Side-chain swaps in a minibinder against a bacterial NYN domain-containing protein

Target sequence: MVRCAIFIDGEYLEKVREIRLSNVRIDFKKLSEFLWRQARETSSEEIALLRTYYYGALPYLPTTPTPQDRERFDNKHRFLKALEFHPRFEVRKGKVMRVYDDHGNADYVQKGVDVQLSIDLISLAARKEIQHAVLLAADDDFSPAARIAKNESVVVHLAYCPKMPRGLDLEREADERIILDTPLIDTIKQY

Starting minibinder: SNSDDDLIEVDVDIEVFNKGGRVSAEVEQHPDRPMDPAEAAHLKRLLVEGFREMGERYWARRQ

Here is the predicted structure of the unmutated complex.
């Protein structure tokens, strides 16, 4: 049985939820099942779900945080912790990429989610742990990892909202598409 | 997390200079589940390729 992994850009999903899904409270087990089922429908093979990865970051906490800053941080922290209780569900945080200008001064690029997602996708593909990848994302910065996974014989499914901006390079790398729009609400909502 | 014992830990060190860059990747495994050296080299090569391209995209946006 071939395996699928699901990679969720948490920030993008939040934007889709707000813009096209009526701020639905998402049941992440139902969302994972929907995405997995969509990938299955493109293939005659049985596809097992290996794991769902959610990529999110805690909000910035200023040096002198207001009560609102702390509440925002605490709410996100509780949300991320609650996701970790779902079976076959991983919450992943980003890594910092370091860059140097012409004068040798170091800077830190906040590409943390993009870097960690790309590491995970390339690693699973290179190790032949998966044959299908579902990317719920829109940023072109994922395009190199998607192309590398494709070259390692992984079928790339892009889950996106067609009424929202998306990167053309990433879209070009996708073998299959999964549409996120208002019909999805009843499928993934909590009760 | 013990659930991550089956996955390879990857430590990617990306140093990108305005007129070029160096990307290195260190593949770190749980001692009880070693990766074959050829598989580790292949994984390292793909990580370097992907992140070199990510770094090139970063600098292209800053011009």
């Amino acid at each position: 049985m071939v395996r699928c992994a699901i990679f969720i850009d948490g920030e993008y999903l939040e934007k889709v939820r707000e813009i096209r899904l009526s701020n639905v409270r998402i049941d992440f087990k139902k969302l994972s099942e929907f995405l997995w089922r969509q990938a299955r429908e493109t293939s005659s093979e049985e596809i097992a779900l290996l794991r769902t990865y959610y990529y999110g970051a805690l909000p910035y906490l200023p040096t002198t945080p207001t009560p609102q800053d702390r509440e925002r941080f605490d709410n996100k922290h509780r949300f991320l912790k609650a996701l970790e209780f779902h079976p076959r569900f991983e919450v992943r945080k980003g890594k910092v990429m370091r860059v140097y200008d012409d004068h040798g001064n170091a800077d830190y690029v906040q590409k943390g989610v993009d870097v960690q997602l790309s590491i995970d996708l390339i690693s699973l593909a290179a190790r032949k742990e998966i044959q299908h990848a579902v990317l719920l994302a829109a940023d072109d910065d994922f395009s190199p990892a998607a192309r590398i996974a494709k070259n390692e014989s992984v079928v790339v499914h892009l889950a996106y909202c067609p009424k929202m901006p998306r990167g053309l390079d990433l879209e070009r790398e996708a073998d299959e598409r999964i549409i996120l729009d208002t019909p999805l609400i009843d499928t993934i909502k909590q009760y | 997390s013990n659930s991550d014992d089956d996955l390879i830990e990857v430590d990617v060190d990306i140093e990108v200079f305005n007129k070029g860059g160096r990307v290195s990747a260190e593949v770190e495994q749980h001692p009880d589940r070693p990766m074959d050296p050829a598989e580790a080299a292949h994984l390292k090569r793909l990580l370097v390729e992907g992140f070199r391209e990510m770094g090139e995209r970063y600098w292209a946006r800053r011009q």

Every statement about binding here rests on the computed assessment of predicted structures, with nothing measured.

1. The binder swaps I14F/E15A/E53K were predicted to weaken binding greatly. In the binder's first strand, F14 still lay against target M97 but lost the backbone hydrogen bond to target R98, while A15 gave up a salt bridge to R98 and contact with target Y100. On the binder's helix, K53 stayed against target P144 but, with its charge reversed, no longer paired with target R147. Any of these losses could have mattered. The starting design remained the running best.

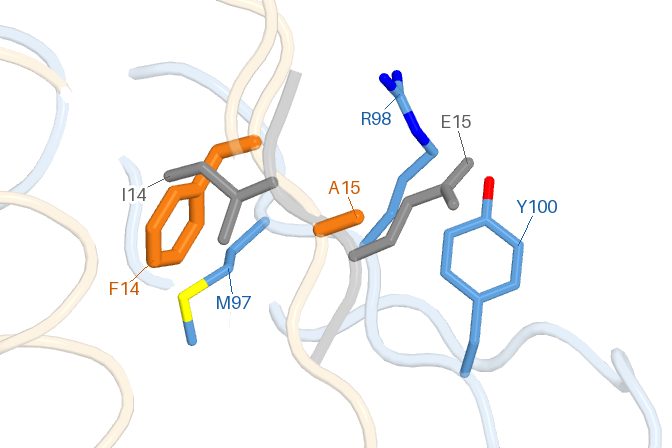
Binder swaps I14F/E15A beside target M97, R98 and Y100, with old side chains in gray, new ones in orange and target residues in blue. Throughout, dashed lines are the polar contacts of just the one model drawn; some don't hold up in repeat predictions, and the text doesn't count them.

2. L43R/F51Y/R61K also weakened predicted binding sharply. Binder L43 had rested against target I122, S123 and A126, binder F51 against target V115, S118 and I119, and binder R61 had paired with target D141. The candidate could not be placed reliably, so its new contacts were unknown. A charge and a hydroxyl plausibly suited those largely nonpolar patches poorly, and the swaps were dropped.

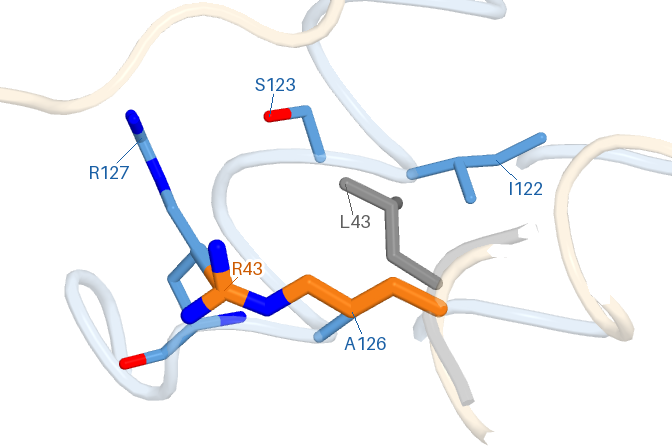
Binder swap L43R with target I122, S123, A126 and R127.

3. With L43Q/E53N/R61L, binding was predicted to be far weaker than for the starting design. No dependable bound arrangement emerged. The swaps put a polar amide in place of the leucine facing target I122 and removed the charges that had paired with target R147 and D141. Both nonpolar packing and charge pairing may have suffered, though their shares could not be separated.

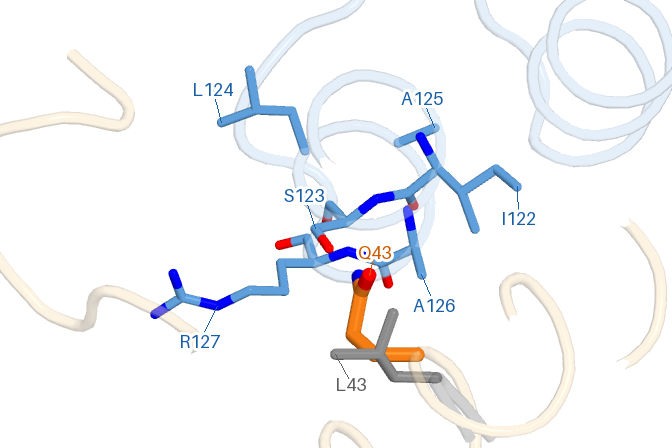
Binder swap L43Q, overlaid on the earlier design's pose, with target residues I122 through R127.

4. I14E/E49Y/R57I was predicted to weaken binding severely and was discarded. Binder E14 kept neither the packing on target M97 nor the backbone bond to target R98. Binder Y49 still met target I148, whereas binder I57 touched target D140 and P144 but lost the salt bridge to target D169. The binder shifted, and its D11 parted from target K95. A charge at a nonpolar strand position was one likely cause, and the missing arginine another.

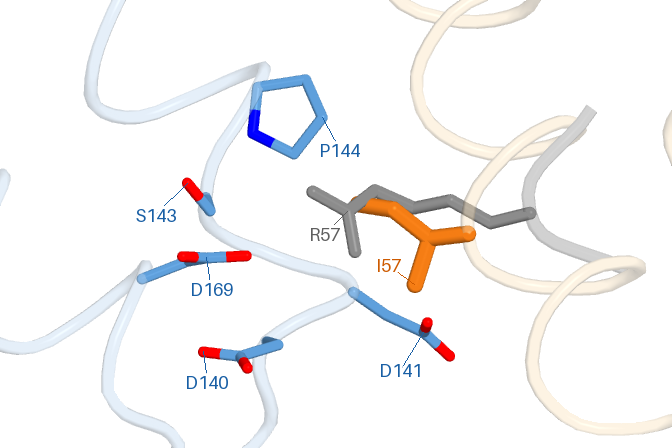
Binder swap R57I among target D140, D141, S143, P144 and D169.

5. A large predicted weakening followed L43A/F51N/M54Q, leaving the running best unchanged. The original helix residues had covered a nonpolar stretch of the target that included I122, I119, V115 and M97. With one shortened and the others made polar, the binder had no trustworthy placement. The helix probably depended on these hydrophobic side chains as a group.

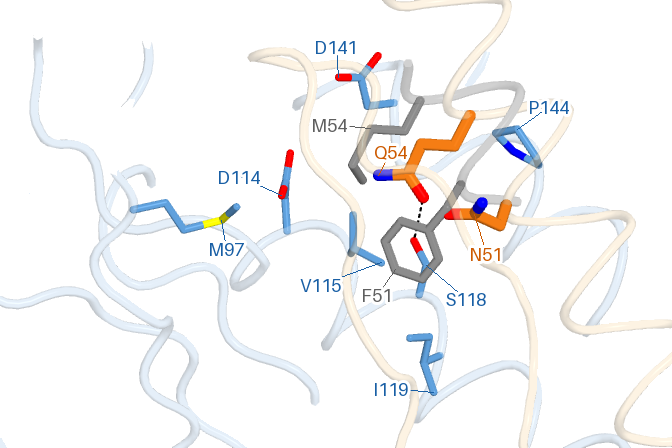
Binder swaps F51N/M54Q with target residues including M97, V115, S118 and I119.

6. L7Q/E53Q/M54R was expected to weaken binding markedly and was not kept. Binder R54 traded packing on target M97 for salt bridges to target D114 and D141. Binder Q53 lost the pairing with target R147, and binder Q7 lost what had been only glancing contacts. Meanwhile, backbone bonds from binder V16 to target R98 and from binder N18 to target Y100 disappeared. The new salt bridges apparently could not make up for these losses.

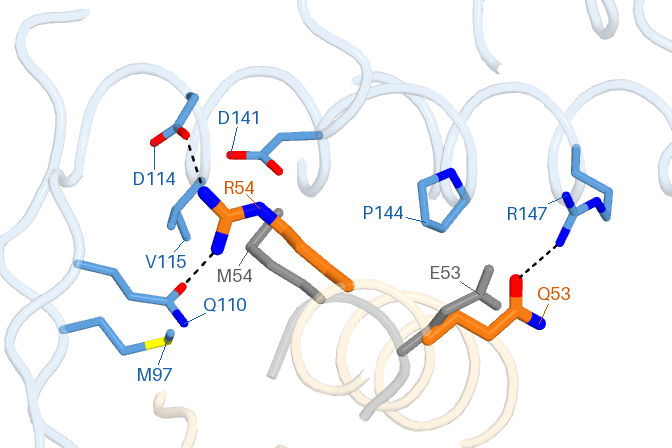
Binder swaps E53Q/M54R with target residues including M97, D114, D141, P144 and R147.

7. E9D/H30R/W59F was predicted to strengthen binding. In a binder loop, the shorter D9 formed a salt bridge to target R127 that E9 had not made. On the helix, binder F59 kept the tryptophan's contacts with target V99 and Y100 and added target D101. Binder position 30, in the second strand, had no stable contact before or after. Binder L7 also settled against target L50. No single swap could be credited, and all three were carried forward in the new running best.

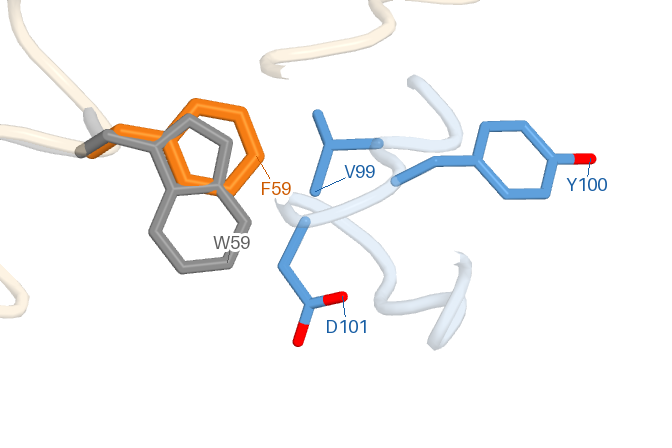
Binder swap W59F beside target V99, Y100 and D101.

8. V10I left predicted binding essentially unchanged. In the running best, this binder strand residue only grazed target S123 and R127, and isoleucine did the same. The extra carbon seemed to find nothing useful to cover, so valine stayed.

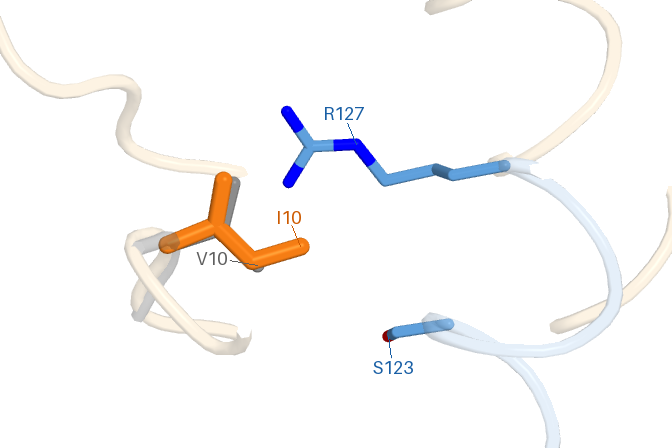
Binder swap V10I near target S123 and R127.

9. For L7K/E39F/L46Y, the prediction was weaker binding. Binder K7 left target L50 and only brushed target E90. Binder F39 lay against target A126 and R127 but gave up the glutamate's salt bridge to R127. Binder Y46 retained the leucine's packing and added a hydrogen bond to target E152. The losses may have outweighed this gain and new backbone bonds to target D102, and the candidate was set aside.

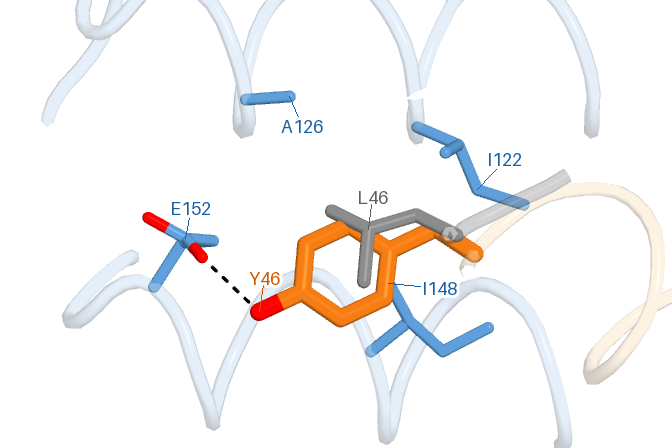
Binder swap L46Y with target I122, A126, I148 and E152.

10. I8L/F17L/E53D greatly weakened computed binding. Binder I8 had nestled against target Y53, D120 and L124, and binder F17 against target Y100, but neither leucine held a lasting contact. Binder D53 preserved the salt bridge to target R147. The binder moved, losing salt bridges to target R127 and K95. This pattern suggested that side-chain shape mattered at binder position 8 or 17, although neither swap was tested alone.

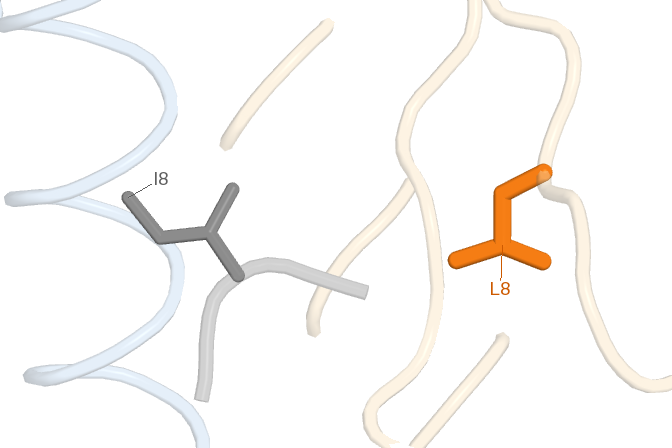
Binder swap I8L, with the old binder overlaid on the new pose.

11. On its own, L47V was predicted to weaken binding. From the binder's helix, leucine had reached both I119 and I122 of the target, while valine barely reached I122. Both side chains are hydrophobic, so the likely problem was lost reach, perhaps compounded by valine's lower preference for helices. Candidate 7 remained the running best.

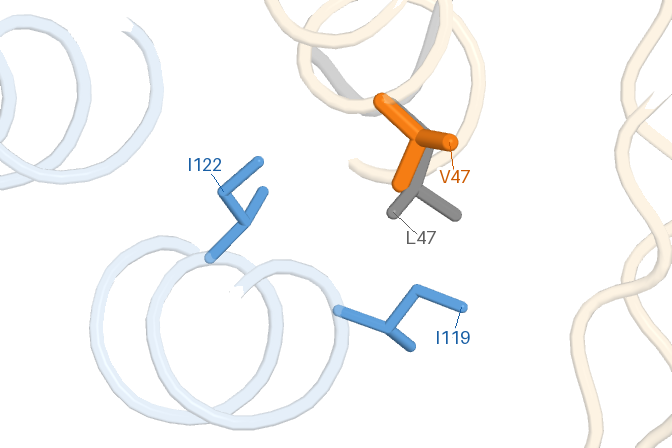
Binder swap L47V beside target I119 and I122.

12. Binding was predicted to weaken drastically with D6N/L43E/L47P. The first swap removed a negative binder charge near target E90, which might have been helpful alone. The others replaced both binder leucines that met target I122, one with a charge and one with proline, which tends to break helices. The candidate's position on the target was too uncertain to read contacts from, so damage to the helix's nonpolar face remained an inference.

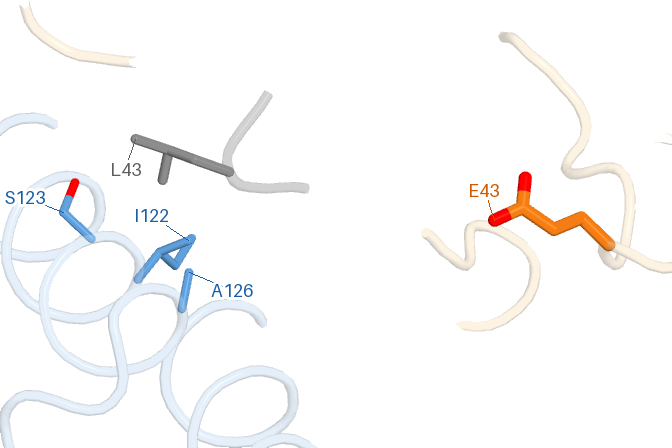
Binder swap L43E, overlaid on the earlier design's pose, with target I122, S123 and A126.

13. The single swap V16E weakened modelled binding by a wide margin. Binder V16 had leaned on target M97 while its backbone hydrogen-bonded to target R98 and Y100, pairing the two proteins' strands. Glutamate kept none of this, and the binder changed position. Charge beside a methionine could have been unfavorable, but so could the simple loss of valine's shape.

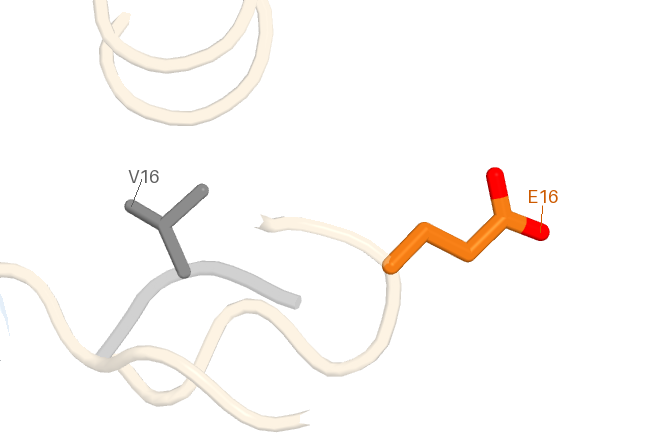
Binder swap V16E, with the old binder superimposed on the new pose.

14. V16A was likewise predicted to weaken binding greatly. The contacts with target M97, R98 and Y100 again vanished, and the binder again shifted. Since alanine is uncharged, charge alone could not explain both results at this position. More probably, valine's branched side chain supplied both packing and a preference for strand geometry that supported the backbone bonds. Binder V16 was retained.

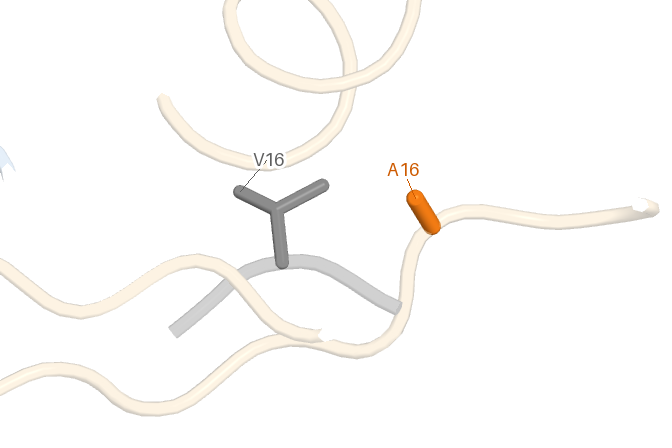
Binder swap V16A, with the old binder overlaid on the new pose.

15. Q29M strengthened predicted binding. Neither glutamine nor methionine at this position in the binder's second strand made a persistent target contact. Elsewhere, binder I8 gained a backbone hydrogen bond to target R127, binder D9 paired with target R92, and binder I14 reached target I119. Binder D6 no longer sat near the like-charged target E90, though some favorable contacts were lost too. The contacts did not explain how the swap caused these changes. It joined E9D/H30R/W59F in the running best.

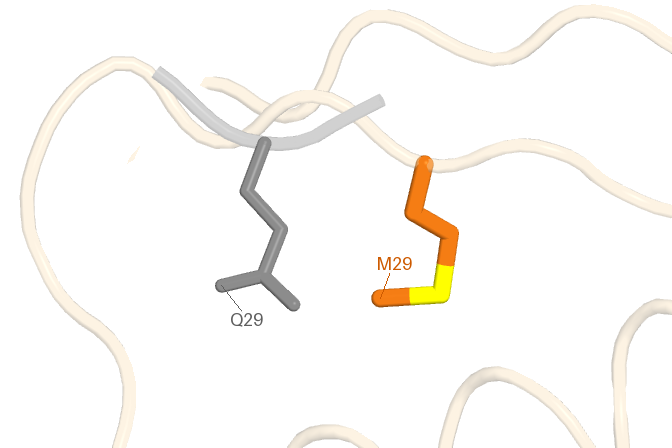
Binder swap Q29M, with the old binder superimposed on the new pose.

16. G20H made no appreciable difference to predicted binding. This binder loop residue hydrogen-bonded to target D102 through its backbone, which histidine did just as glycine had. Binder R57 lost salt bridges to target D140 and D141 and gained contact with target D169, with no evident net effect. Glycine was kept.

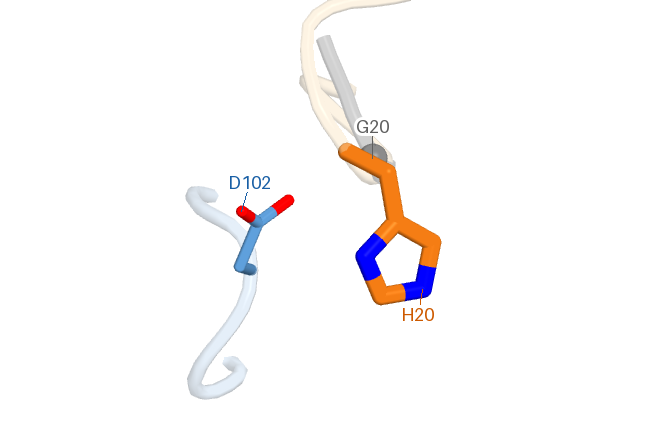
Binder swap G20H beside target D102.

17. With N2L, predicted binding held about level. Near the binder's amino terminus, N2 had only skimmed target residues such as R51, H86 and E90, and leucine made no consistent contact. The position appeared to contribute little with either residue, and the swap was not adopted.

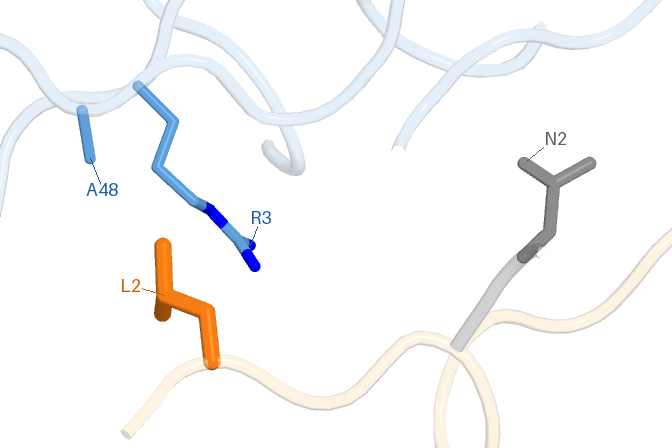
Binder swap N2L, with the old binder overlaid on the new pose and target R3 and A48 drawn.

18. V10W/E53K/R62H was predicted to weaken binding. Binder W10 and H62 lost only faint contacts, the former with target I119 and S123 and the latter with target D107. Binder K53 still touched target P144 but lost the salt bridge to target R147, as in candidate 1, and binder D13 lost its pairing with target K95. Charge reversal was a reasonable suspect, although E53K was never tested alone.

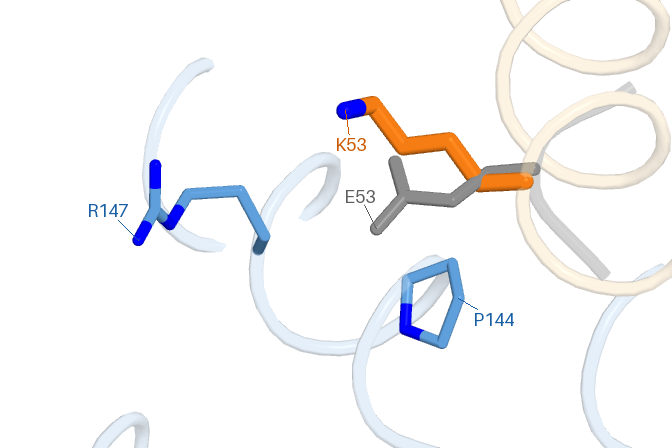
Binder swap E53K with target P144 and R147.

The best design overall was candidate 15, which carried E9D/Q29M/H30R/W59F and was predicted to bind far more strongly than the start, with a confidently modelled interface.

Final sequence: SNSDDDLIDVDVDIEVFNKGGRVSAEVEMRPDRPMDPAEAAHLKRLLVEGFREMGERYFARRQ

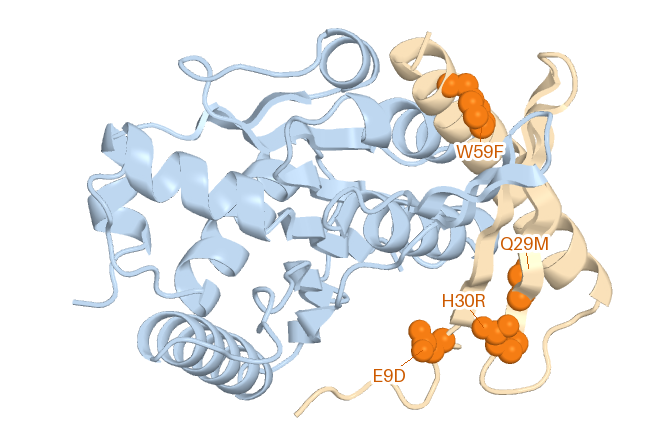
The whole final complex, with the target in pale blue, the binder in pale orange and the side chains changed by E9D/Q29M/H30R/W59F as orange spheres.

The predictions favored a binder that met this target with both a strand and a helix. Along the strand, binder I14, V16 and N18 made backbone hydrogen bonds to target R98, Y100 and D102. Branched nonpolar side chains suited positions 14 and 16, with the clearest evidence for valine at 16. Beside them, the aromatic binder F17 covered target Y100, and the acidic binder D11 and D13 paired with target K95.

On the helix, the predictions favored sizeable hydrophobic residues, namely binder L43, L47, F51 and M54, over target M97, V115, I119 and I122. Of these, only L47 was tested alone. Complementary charges bordered that patch, with binder E53 facing target R147 and binder R57 and R61 facing the target's acidic cluster of D140, D141 and D169. The aromatic binder Y58 and F59 lay against target V99. Methionine at binder position 29 was also favored, despite having no stable contact of its own.

The changes to avoid, by these predictions, were shrinking the central hydrophobic side chains, making them polar or charged, and disturbing the strand pairing. Candidates that removed the bordering charges also fared poorly, although always alongside other swaps, and new salt bridges or hydrogen bonds did not by themselves ensure stronger predicted binding.